Researcher: The target is a SWIB domain-containing protein from Verrucomicrobiota: MGEESSQTKTKRQPSAAFSKPVQPDEKLAAIIGHEPLPRTEITRKLWEYIRSHNLQDPAQKTFIKADDKLKEVFDGRDRVNMFEMTKLVFNHVSK

The starting binder is a nanobody, numbered sequentially along its chain: QVQLQESGGGTVQPGGSLKLSCSAAPEYFVLFSRVGWFRQAPGQEREFVAGIRLHVVITYYADSVKGRFTISRDNAMNAVYLQMNSVKAEDTAVYYCAAVSLEKKGIKEEDFAYWGQGTQVTVSS

Structure prediction before any mutation:
């Protein structure tokens, strides 16, 4: 009788995905460098860039305005929500 | 380092309401897939209370709080809230906010890698 205790198989170790370095592509590397980095470091460096270049929309802080470099990562968009930005950025890394 | 910060704890009468908040800096908040509330009363094991998936509107509740507690998110404030209504003496506990990283799919306590320091809720008549 199938008790699918689809249990268990937690195969992922705690924080494993966040600790494994991923390789930025050329578009993302123009912002954060070419060094493979854990995702937490990528978002930290990305937010340093955003703050230092005043790219947060002051009226709506959840939105990021693209400069020329970020526009390449944003697939041509001028302005994206920070959650969508995170999705777009992680399309520019290789596993 | 990732820091979750709870607030909103305090003393409330039975039947009353209280709203807890959990927040993080945006560079970390965007990396969470799920946020949950856990609670621990003295001498008890920590237990799940409620959880939410940050990128979609899917919520989860322990049976003991269904219909009384509501979890929600506020992306503008990088925060998750626990609205506690119709509180009972049994709800007295330290409430912890915890988060699951974007790549994990589970909602078991062991899947929560980031934890706040806790906020005390005391239900007293």
């Amino acid at each position: 009788m199938g008790e699918e205790s689809s249990q268990t198989k937690t195969k992922r170790q705690p924080s494993a995905a966040f600790s494994k370095p991923v390789q930025p592509d050329e578009k993302l590397a123009a912002i954060i460098g070419h060094e493979p980095l854990p995702r937490t470091e990528i978002t930290r460096k990305l937010w340093e860039y955003i703050r230092s270049h005043n790219l947060q929309d002051p009226a709506q802080k959840t939105f990021i305005k693209a400069d020329d470099k970020l526009k390449e990562v944003f697939d041509g968009r001028d302005r994206v929500n920070m959650f969508e930005m995170t999705k777009l950025v992680f399309n520019h890394v290789s596993k | 380092q990732v820091q979750l910060q709870e607030s909103g704890g305090g003393t409330v009468q039975p039947g009353g309401s209280l709203k807890l908040s959990c927040s993080a800096a945006p560079e970390y908040f965007v990396l969470f897939s799920r946020v949950g509330w856990f609670r621990q009363a003295p001498g008890q094991e920590r237990e799940f209370v409620a959880g939410i998936r940050l990128h979609v509107v899917i919520t989860y509740y322990a049976d003991s709080v269904k219909g009384r507690f509501t979890i929600s998110r506020d992306n503008a404030m990088n925060a998750v809230y626990l609205q506690m209504n119709s509180v009972k003496a049994e709800d007295t506990a330290v409430y912890y906010c915890a988060a699951v990283s974007l790549e994990k799919k589970g909602i078991k306590e062991e899947d929560f890698a980031y934890w706040g320091q806790g906020t005390q809720v005391t239900v007293s008549s």

Where do they meet?

Modeller: All structures and binding changes here are computed, not measured in a lab. The site is mostly helical. In the binder's CDR1, Pro26 lies against target Trp47, and Glu27 forms a salt bridge with target Arg51. Binder Phe29, Val30 and Leu31 cover a largely hydrophobic surface including target Phe18, Met82, Phe83 and Phe90. CDR2 reaches Phe83, and CDR3 reaches Phe18. Each candidate is compared with the template, the best design so far.

Researcher: Binder Glu103, in CDR3, touches target Ala17 and pairs with Arg39. Is Glu103Asp going to bind worse?

Modeller: No, about equally in the prediction, so the template stays. The shorter acid loses the salt bridge but touches Ala17 and Phe18, while binder Leu54 gains contact with Phe83. These changes may offset each other.

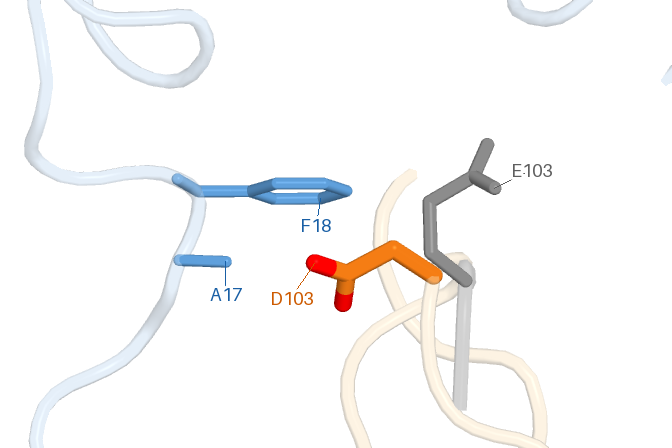
Glu103Asp near target Ala17 and Phe18, with the old side chain gray, the new one orange and target residues blue. The close-ups each come from a single predicted structure, whose polar contacts are dashed; the discussion ignores those that don't recur across predictions.

Researcher: Binder His55, in CDR2, rests on target Phe83, and Lys104 grazes Gln13 and Pro14. Does His55Arg/Lys104Arg bind more tightly or more loosely?

Modeller: Neither; predicted binding is similar, and the template stays. Arg55 still rests on Phe83, and Arg104 only brushes Ser15, so little changes at the interface.

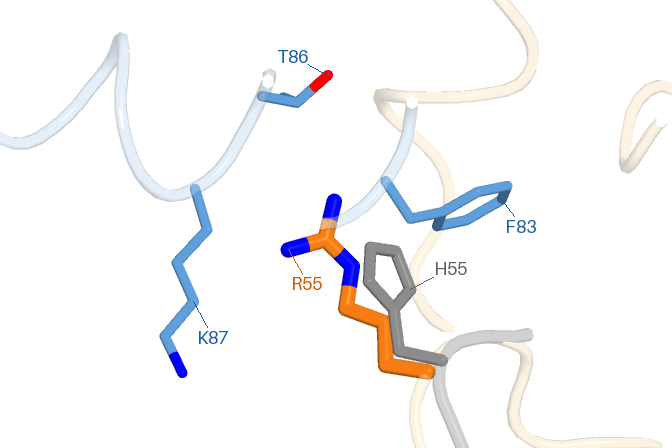
His55Arg beside target Phe83, Thr86 and Lys87.

Researcher: Binder Ala113 skims target Ser15. Would His55Arg/Ala113Asp, which also replaces the histidine on Phe83, disrupt binding?

Modeller: No, it enhances predicted binding and becomes the template. Arg55 keeps the Phe83 contact, and Asp113 still only skims Ser15. The contacts don't explain the gain.

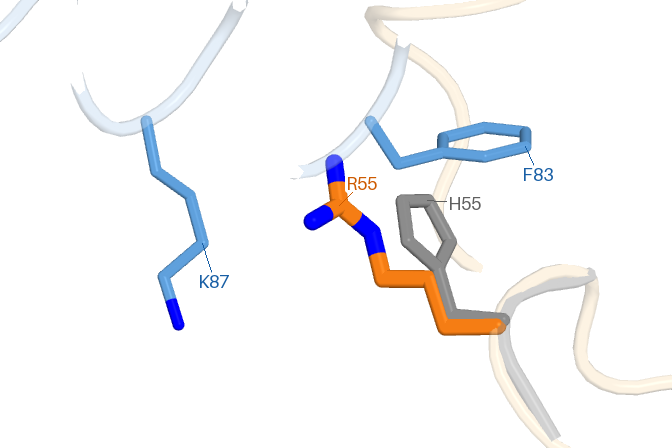
His55Arg beside target Phe83 and Lys87.

Researcher: Binder Leu54 touches target Phe83, while Glu103 now touches Phe18 and pairs with Arg39. Is Leu54Ile/Glu103Asp a stronger binder or a weaker one?

Modeller: A stronger one, as modelled, and both substitutions enter the template. Ile54 stays on Phe83. Asp103 keeps Phe18 and trades the salt bridge for a hydrogen bond to Ser15, while binder Ser101 leaves Phe18. Glu103Asp alone was neutral earlier, so isoleucine's shape may help, but it is never tested separately.

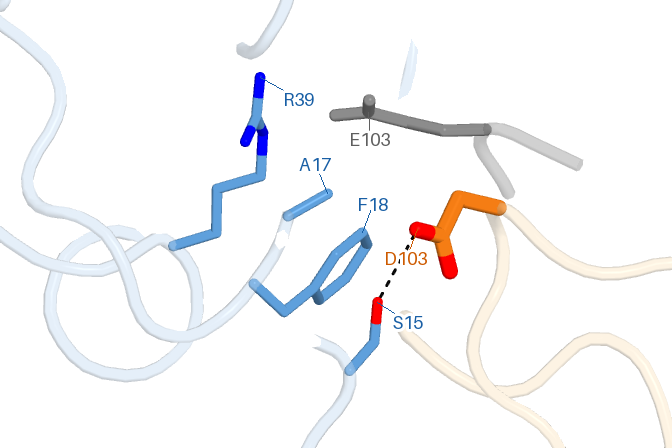
Glu103Asp among target Ser15, Ala17, Phe18 and Arg39.

Researcher: Binder Val30 sits against target Met82, Phe83 and Thr86. Is Val30Leu going to bind worse?

Modeller: Yes, far worse by prediction, with no reliable placement on the target. Leucine is also hydrophobic but reaches farther, which suggests a space suited to compact valine.

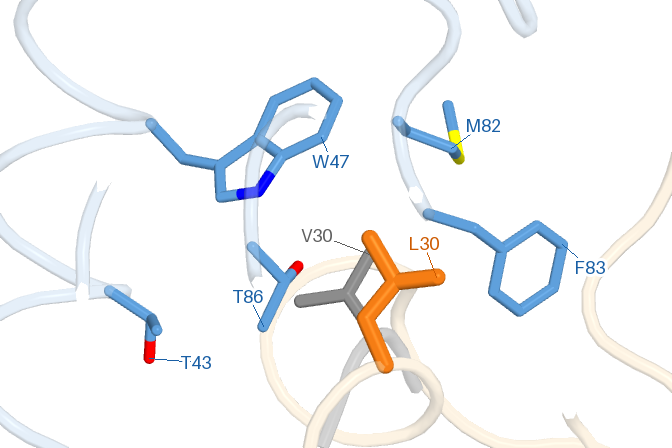
Val30Leu with target Thr43, Trp47, Met82, Phe83 and Thr86.

Researcher: Binder Ile54 contacts target Phe83, and Phe112 has no consistent target contact. Does Ile54Met/Phe112Leu tighten or loosen binding?

Modeller: It is predicted to loosen it greatly, leaving the complex uncertain. Flexible methionine may fit Phe83 less well, or Phe112 may support the fold of CDR3; the pair can't distinguish these.

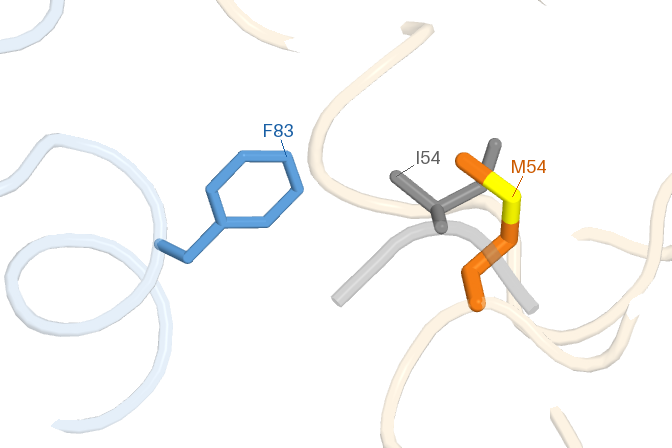
Ile54Met beside target Phe83.

Researcher: Binder Phe29 lies on target Phe83, and Asp113 now touches Pro14. Would Phe29Glu/Asp113Ser disrupt binding?

Modeller: Yes, predicted binding weakens. Glu29 still meets Phe83, but Ser113 has no lasting contact. The binder shifts, bringing its Val30 to Thr43, Arg73 to Phe83 and Asn78 to Thr62, while its Asn75 leaves Phe83. An acid is probably a poor partner for that ring, though either substitution could contribute.

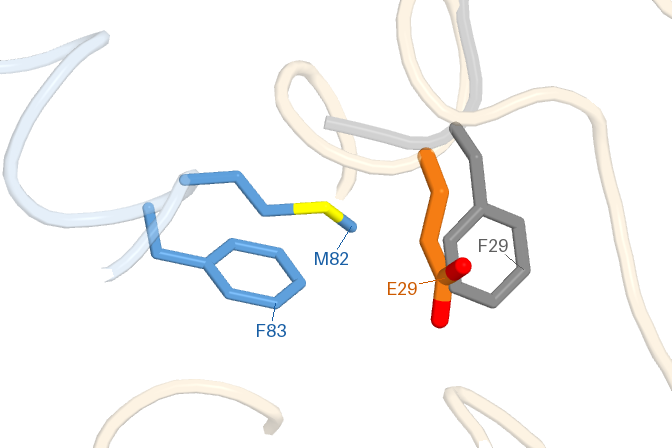
Phe29Glu beside target Met82 and Phe83.

Researcher: With binder Arg55 on target Phe83 and Asp113 on Pro14, is Arg55Tyr/Asp113Ala stronger or weaker?

Modeller: Weaker, the prediction says. Tyr55 touches Phe83 and Lys87, and binder Asp103 adds Ala17, but Ala113 only grazes Arg12 and Gln13. The contacts offer no clear cause.

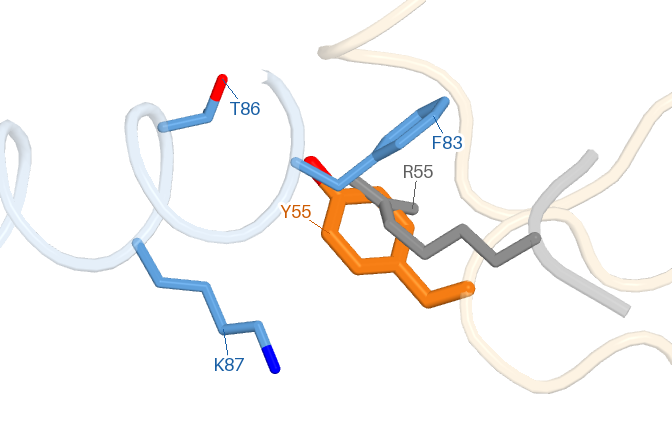
Arg55Tyr beside target Phe83, Thr86 and Lys87.

Researcher: Binder Phe29 and Arg55 both lean on target Phe83. Is Phe29Met/Arg55Trp going to bind worse?

Modeller: Yes, it is expected to be much worse, and no dependable pose emerges. Removing one ring and adding a bulkier one elsewhere may spoil the fit around Phe83.

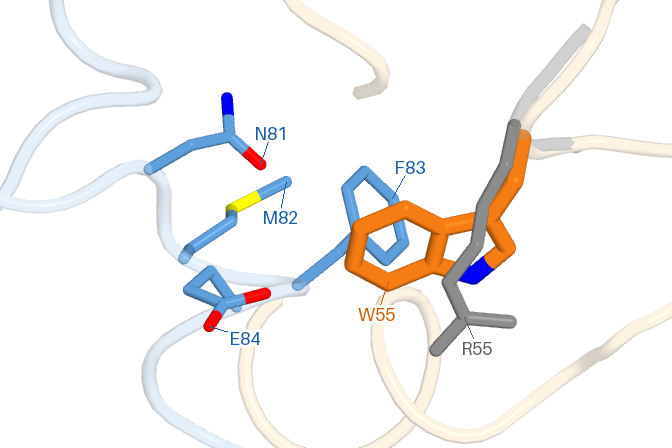
Arg55Trp, overlaid on the template's pose, near target Asn81, Met82, Phe83 and Glu84.

Researcher: Binder Tyr114, at the end of CDR3, touches target Pro14. Does Tyr114Trp bind more tightly or more loosely?

Modeller: More tightly, as computed, and it becomes the template. Trp114 itself makes no steady target contact, but binder Ser101 returns to Phe18. The larger ring may help indirectly by positioning CDR3.

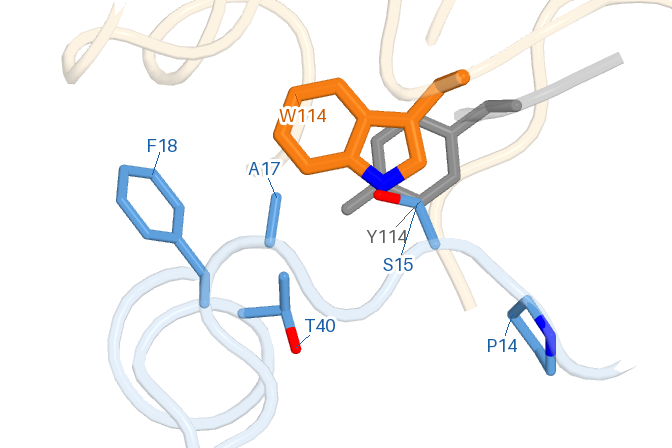
Tyr114Trp with target Pro14, Ser15, Ala17, Phe18 and Thr40.

Researcher: Binder Leu31 nestles among target Phe18, Thr40, Thr43 and Phe90, and Ser101 touches Phe18. Would Leu31Trp/Ser101Trp disrupt binding?

Modeller: Yes, severely in the model. Trp31 adds Arg39, Thr86 and a hydrogen bond to Thr43, and Trp101 adds Pope14's neighbourhood, touching Pro14 and Thr40. But the pose moves: binder Val30 loses Thr86, and binder Met77 meets Phe83 as Asn75 leaves it. The two large rings probably displace the binder, so extra contacts need not mean a better fit.

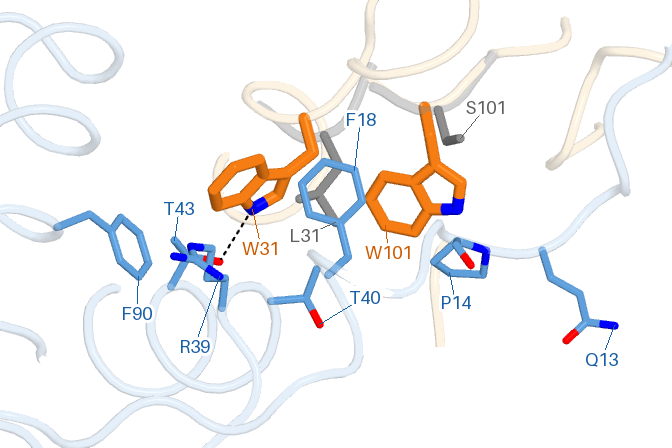
Leu31Trp/Ser101Trp among target Pro14, Phe18, Arg39, Thr40, Thr43 and Phe90.

Researcher: Is Val30Lys, replacing the valine against target Met82, Phe83 and Thr86, stronger or weaker?

Modeller: Far weaker by prediction, with no trustworthy pose. Like leucine, lysine is probably too long here, and it also brings a charge to a largely nonpolar spot.

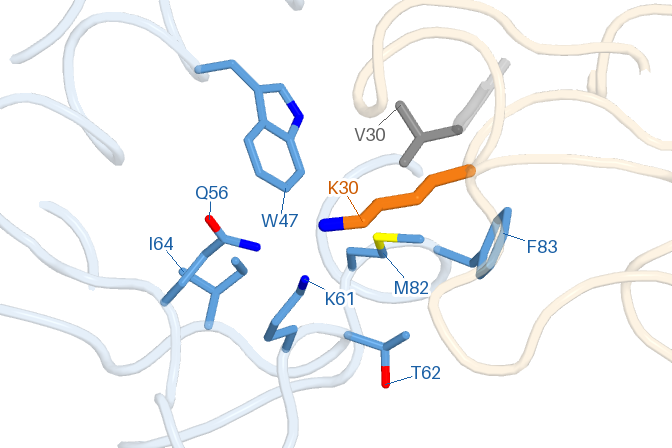
Val30Lys, overlaid on the template's pose, near target Trp47, Thr62, Met82 and Phe83.

Researcher: Binder Phe29 contacts target Phe83, and Asp113 now just brushes Ser15. Is Phe29Leu/Asp113Tyr going to bind worse?

Modeller: Yes, worse as modelled. Leu29 keeps Phe83, and Tyr113 lies along Arg12, Gln13 and Pro14. The pose shifts, with binder Arg55 hydrogen bonding to the Phe83 backbone and Asn75 losing that residue. Leucine may replace the flat ring poorly, or tyrosine may push the binder aside.

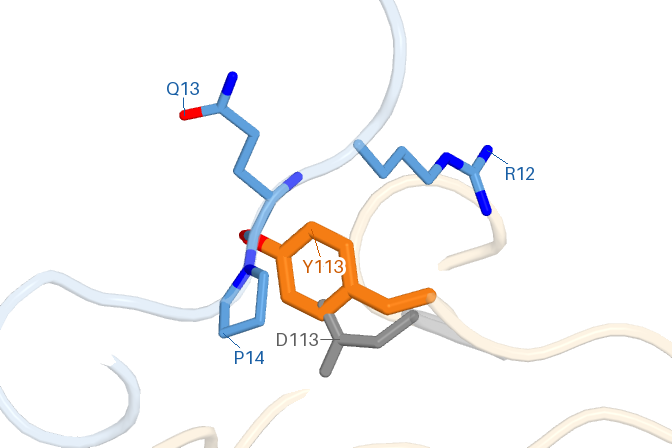
Asp113Tyr beside target Arg12, Gln13 and Pro14.

Researcher: In the Trp114 template, binder Arg55 touches target Phe83 and Asp113 skims Ser15. Does Arg55Tyr/Asp113Ala tighten or loosen binding here?

Modeller: Neither; predicted binding holds, and the template stays. Tyr55 again touches Phe83 and Lys87, while Ala113 now rests on Pro14. This pair lost ground with Tyr114, so its effect seems to depend on the neighbouring residue.

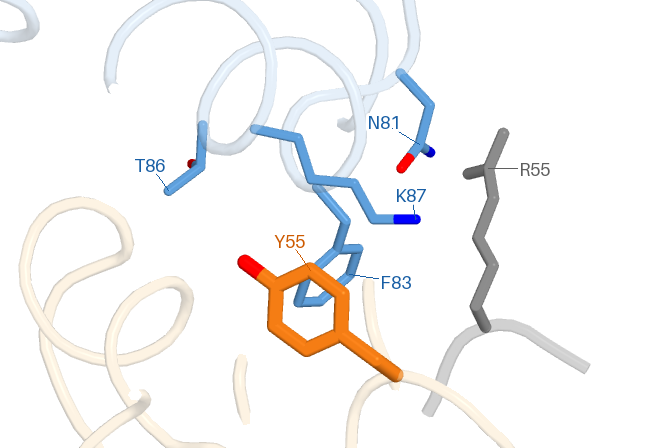
Arg55Tyr with target Asn81, Phe83, Thr86 and Lys87.

Researcher: Binder Glu27 touches target Thr43, Arg44 and Trp47, with a backbone hydrogen bond to Thr43 and the Arg51 salt bridge. Leu31 sits between Phe18 and Phe90. Would Glu27Leu/Leu31Tyr disrupt binding?

Modeller: Yes, the predicted loss is large, and the binder has no convincing placement. Leucine cannot form the salt bridge, and tyrosine may crowd the pocket. Either could be responsible.

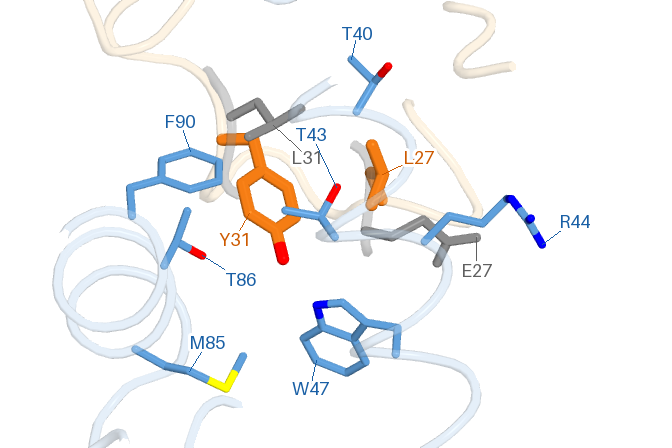
Glu27Leu/Leu31Tyr, overlaid on the template's pose, near target Thr40, Thr43, Arg44, Trp47 and Phe90.

Researcher: Phe29Leu/Leu31Phe swaps the binder's ring on target Phe83 with its leucine among Phe18, Thr40, Thr43 and Phe90. Stronger or weaker?

Modeller: Much weaker in the prediction. Both positions keep their partners and Phe31 adds Arg39, but binder Asn75 loses Phe83 and Asp103 loses Phe18. All three aromatics at 31 accompany large losses, suggesting limited room, though each comes with another substitution.

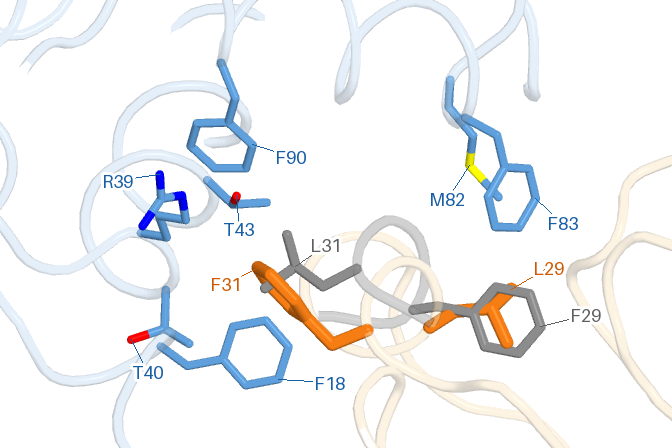
Phe29Leu/Leu31Phe among target Phe18, Arg39, Thr40, Thr43, Phe83 and Phe90.

Researcher: Is Arg55Tyr alone, replacing the arginine on target Phe83, going to bind worse?

Modeller: No, about equally as computed, so the template stays. Tyr55 touches Phe83 and Lys87. The pose shifts, bringing binder Trp115 against target Arg12 but also binder Arg46 near that like charge. Either arginine or tyrosine seems able to cover Phe83.

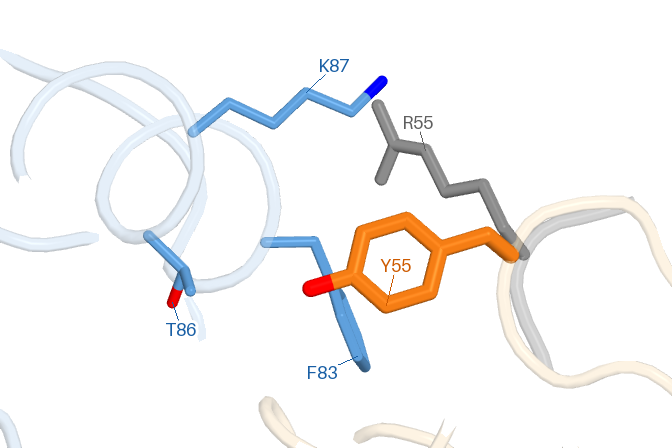
Arg55Tyr near target Phe83, Thr86 and Lys87.

Researcher: Binder Tyr28 lightly touches target Thr40 and Arg44, and Arg55 rests on Phe83. Does Tyr28Pro/Arg55Gln bind more tightly or more loosely?

Modeller: Far more loosely by prediction, without a settled pose. Proline restricts the backbone and may distort CDR1, though glutamine's share is unknown.

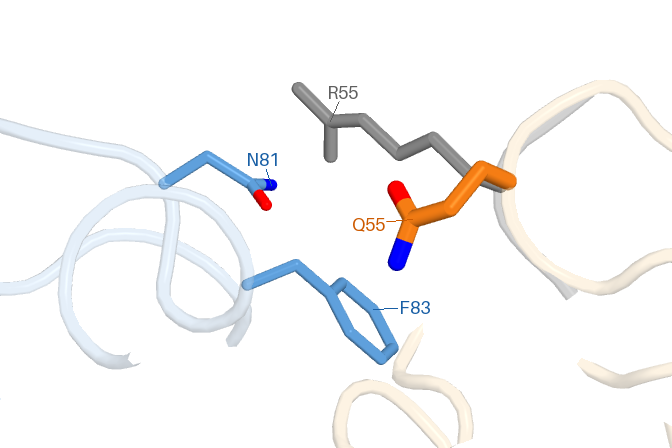
Arg55Gln, overlaid on the template's pose, beside target Asn81 and Phe83.

Researcher: Binder Val30 meets target Met82, Phe83 and Thr86, and Asp103 touches Phe18. Would Val30Leu/Asp103Ile disrupt binding?

Modeller: Yes, predicted binding falls sharply. Leu30 gains Trp47 but loses Thr86, and Ile103 touches Ala17 and Phe18. The binder shifts, and its Glu110 forms a backbone hydrogen bond with Arg12. Val30Leu was already damaging alone, making it the likelier cause.

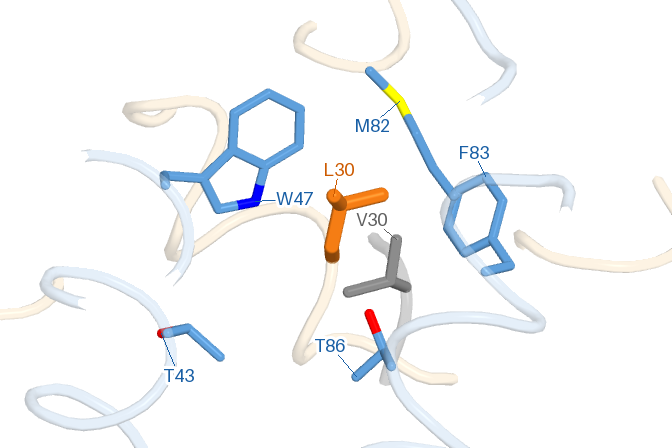
Val30Leu among target Thr43, Trp47, Met82, Phe83 and Thr86.

Researcher: Which design comes out best?

Modeller: The template carrying Leu54Ile/His55Arg/Glu103Asp/Ala113Asp/Tyr114Trp. It is predicted to bind far better than the start, with a confidently modelled interface: QVQLQESGGGTVQPGGSLKLSCSAAPEYFVLFSRVGWFRQAPGQEREFVAGIRIRVVITYYADSVKGRFTISRDNAMNAVYLQMNSVKAEDTAVYYCAAVSLDKKGIKEEDFDWWGQGTQVTVSS

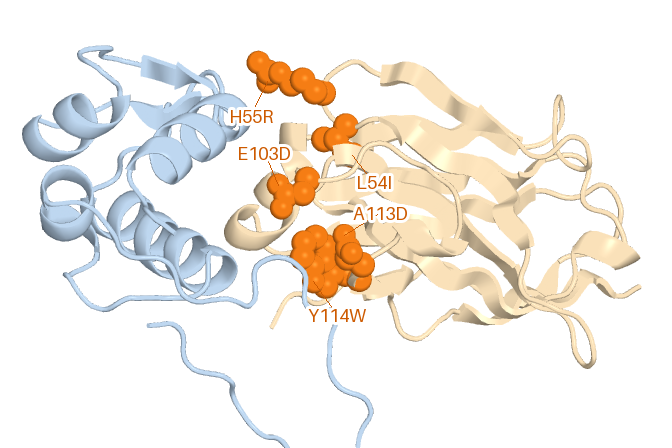
The final complex, with the target pale blue, the binder pale orange and side chains that differ from the start as orange spheres.

Researcher: What does this target want from a binder?

Modeller: The predictions favor preserving CDR1: Pro26 on target Trp47, an acid at 27 for Arg51, a phenyl ring at 29 on Phe83, compact valine at 30 against Met82 and Thr86, and leucine at 31 between Phe18 and Phe90. Among these, only position 30 is tested alone.

Around that core, they favor binder Ile54 and arginine or tyrosine at 55 against target Phe83, with binder Ser101, Leu102 and Asp103 on Phe18. The Arg39 salt bridge appears dispensable, and tryptophan at 114 helps, probably indirectly. They argue against longer side chains at 30 and, less conclusively, against aromatics at 31, proline at 28 and giving up the ring at 29.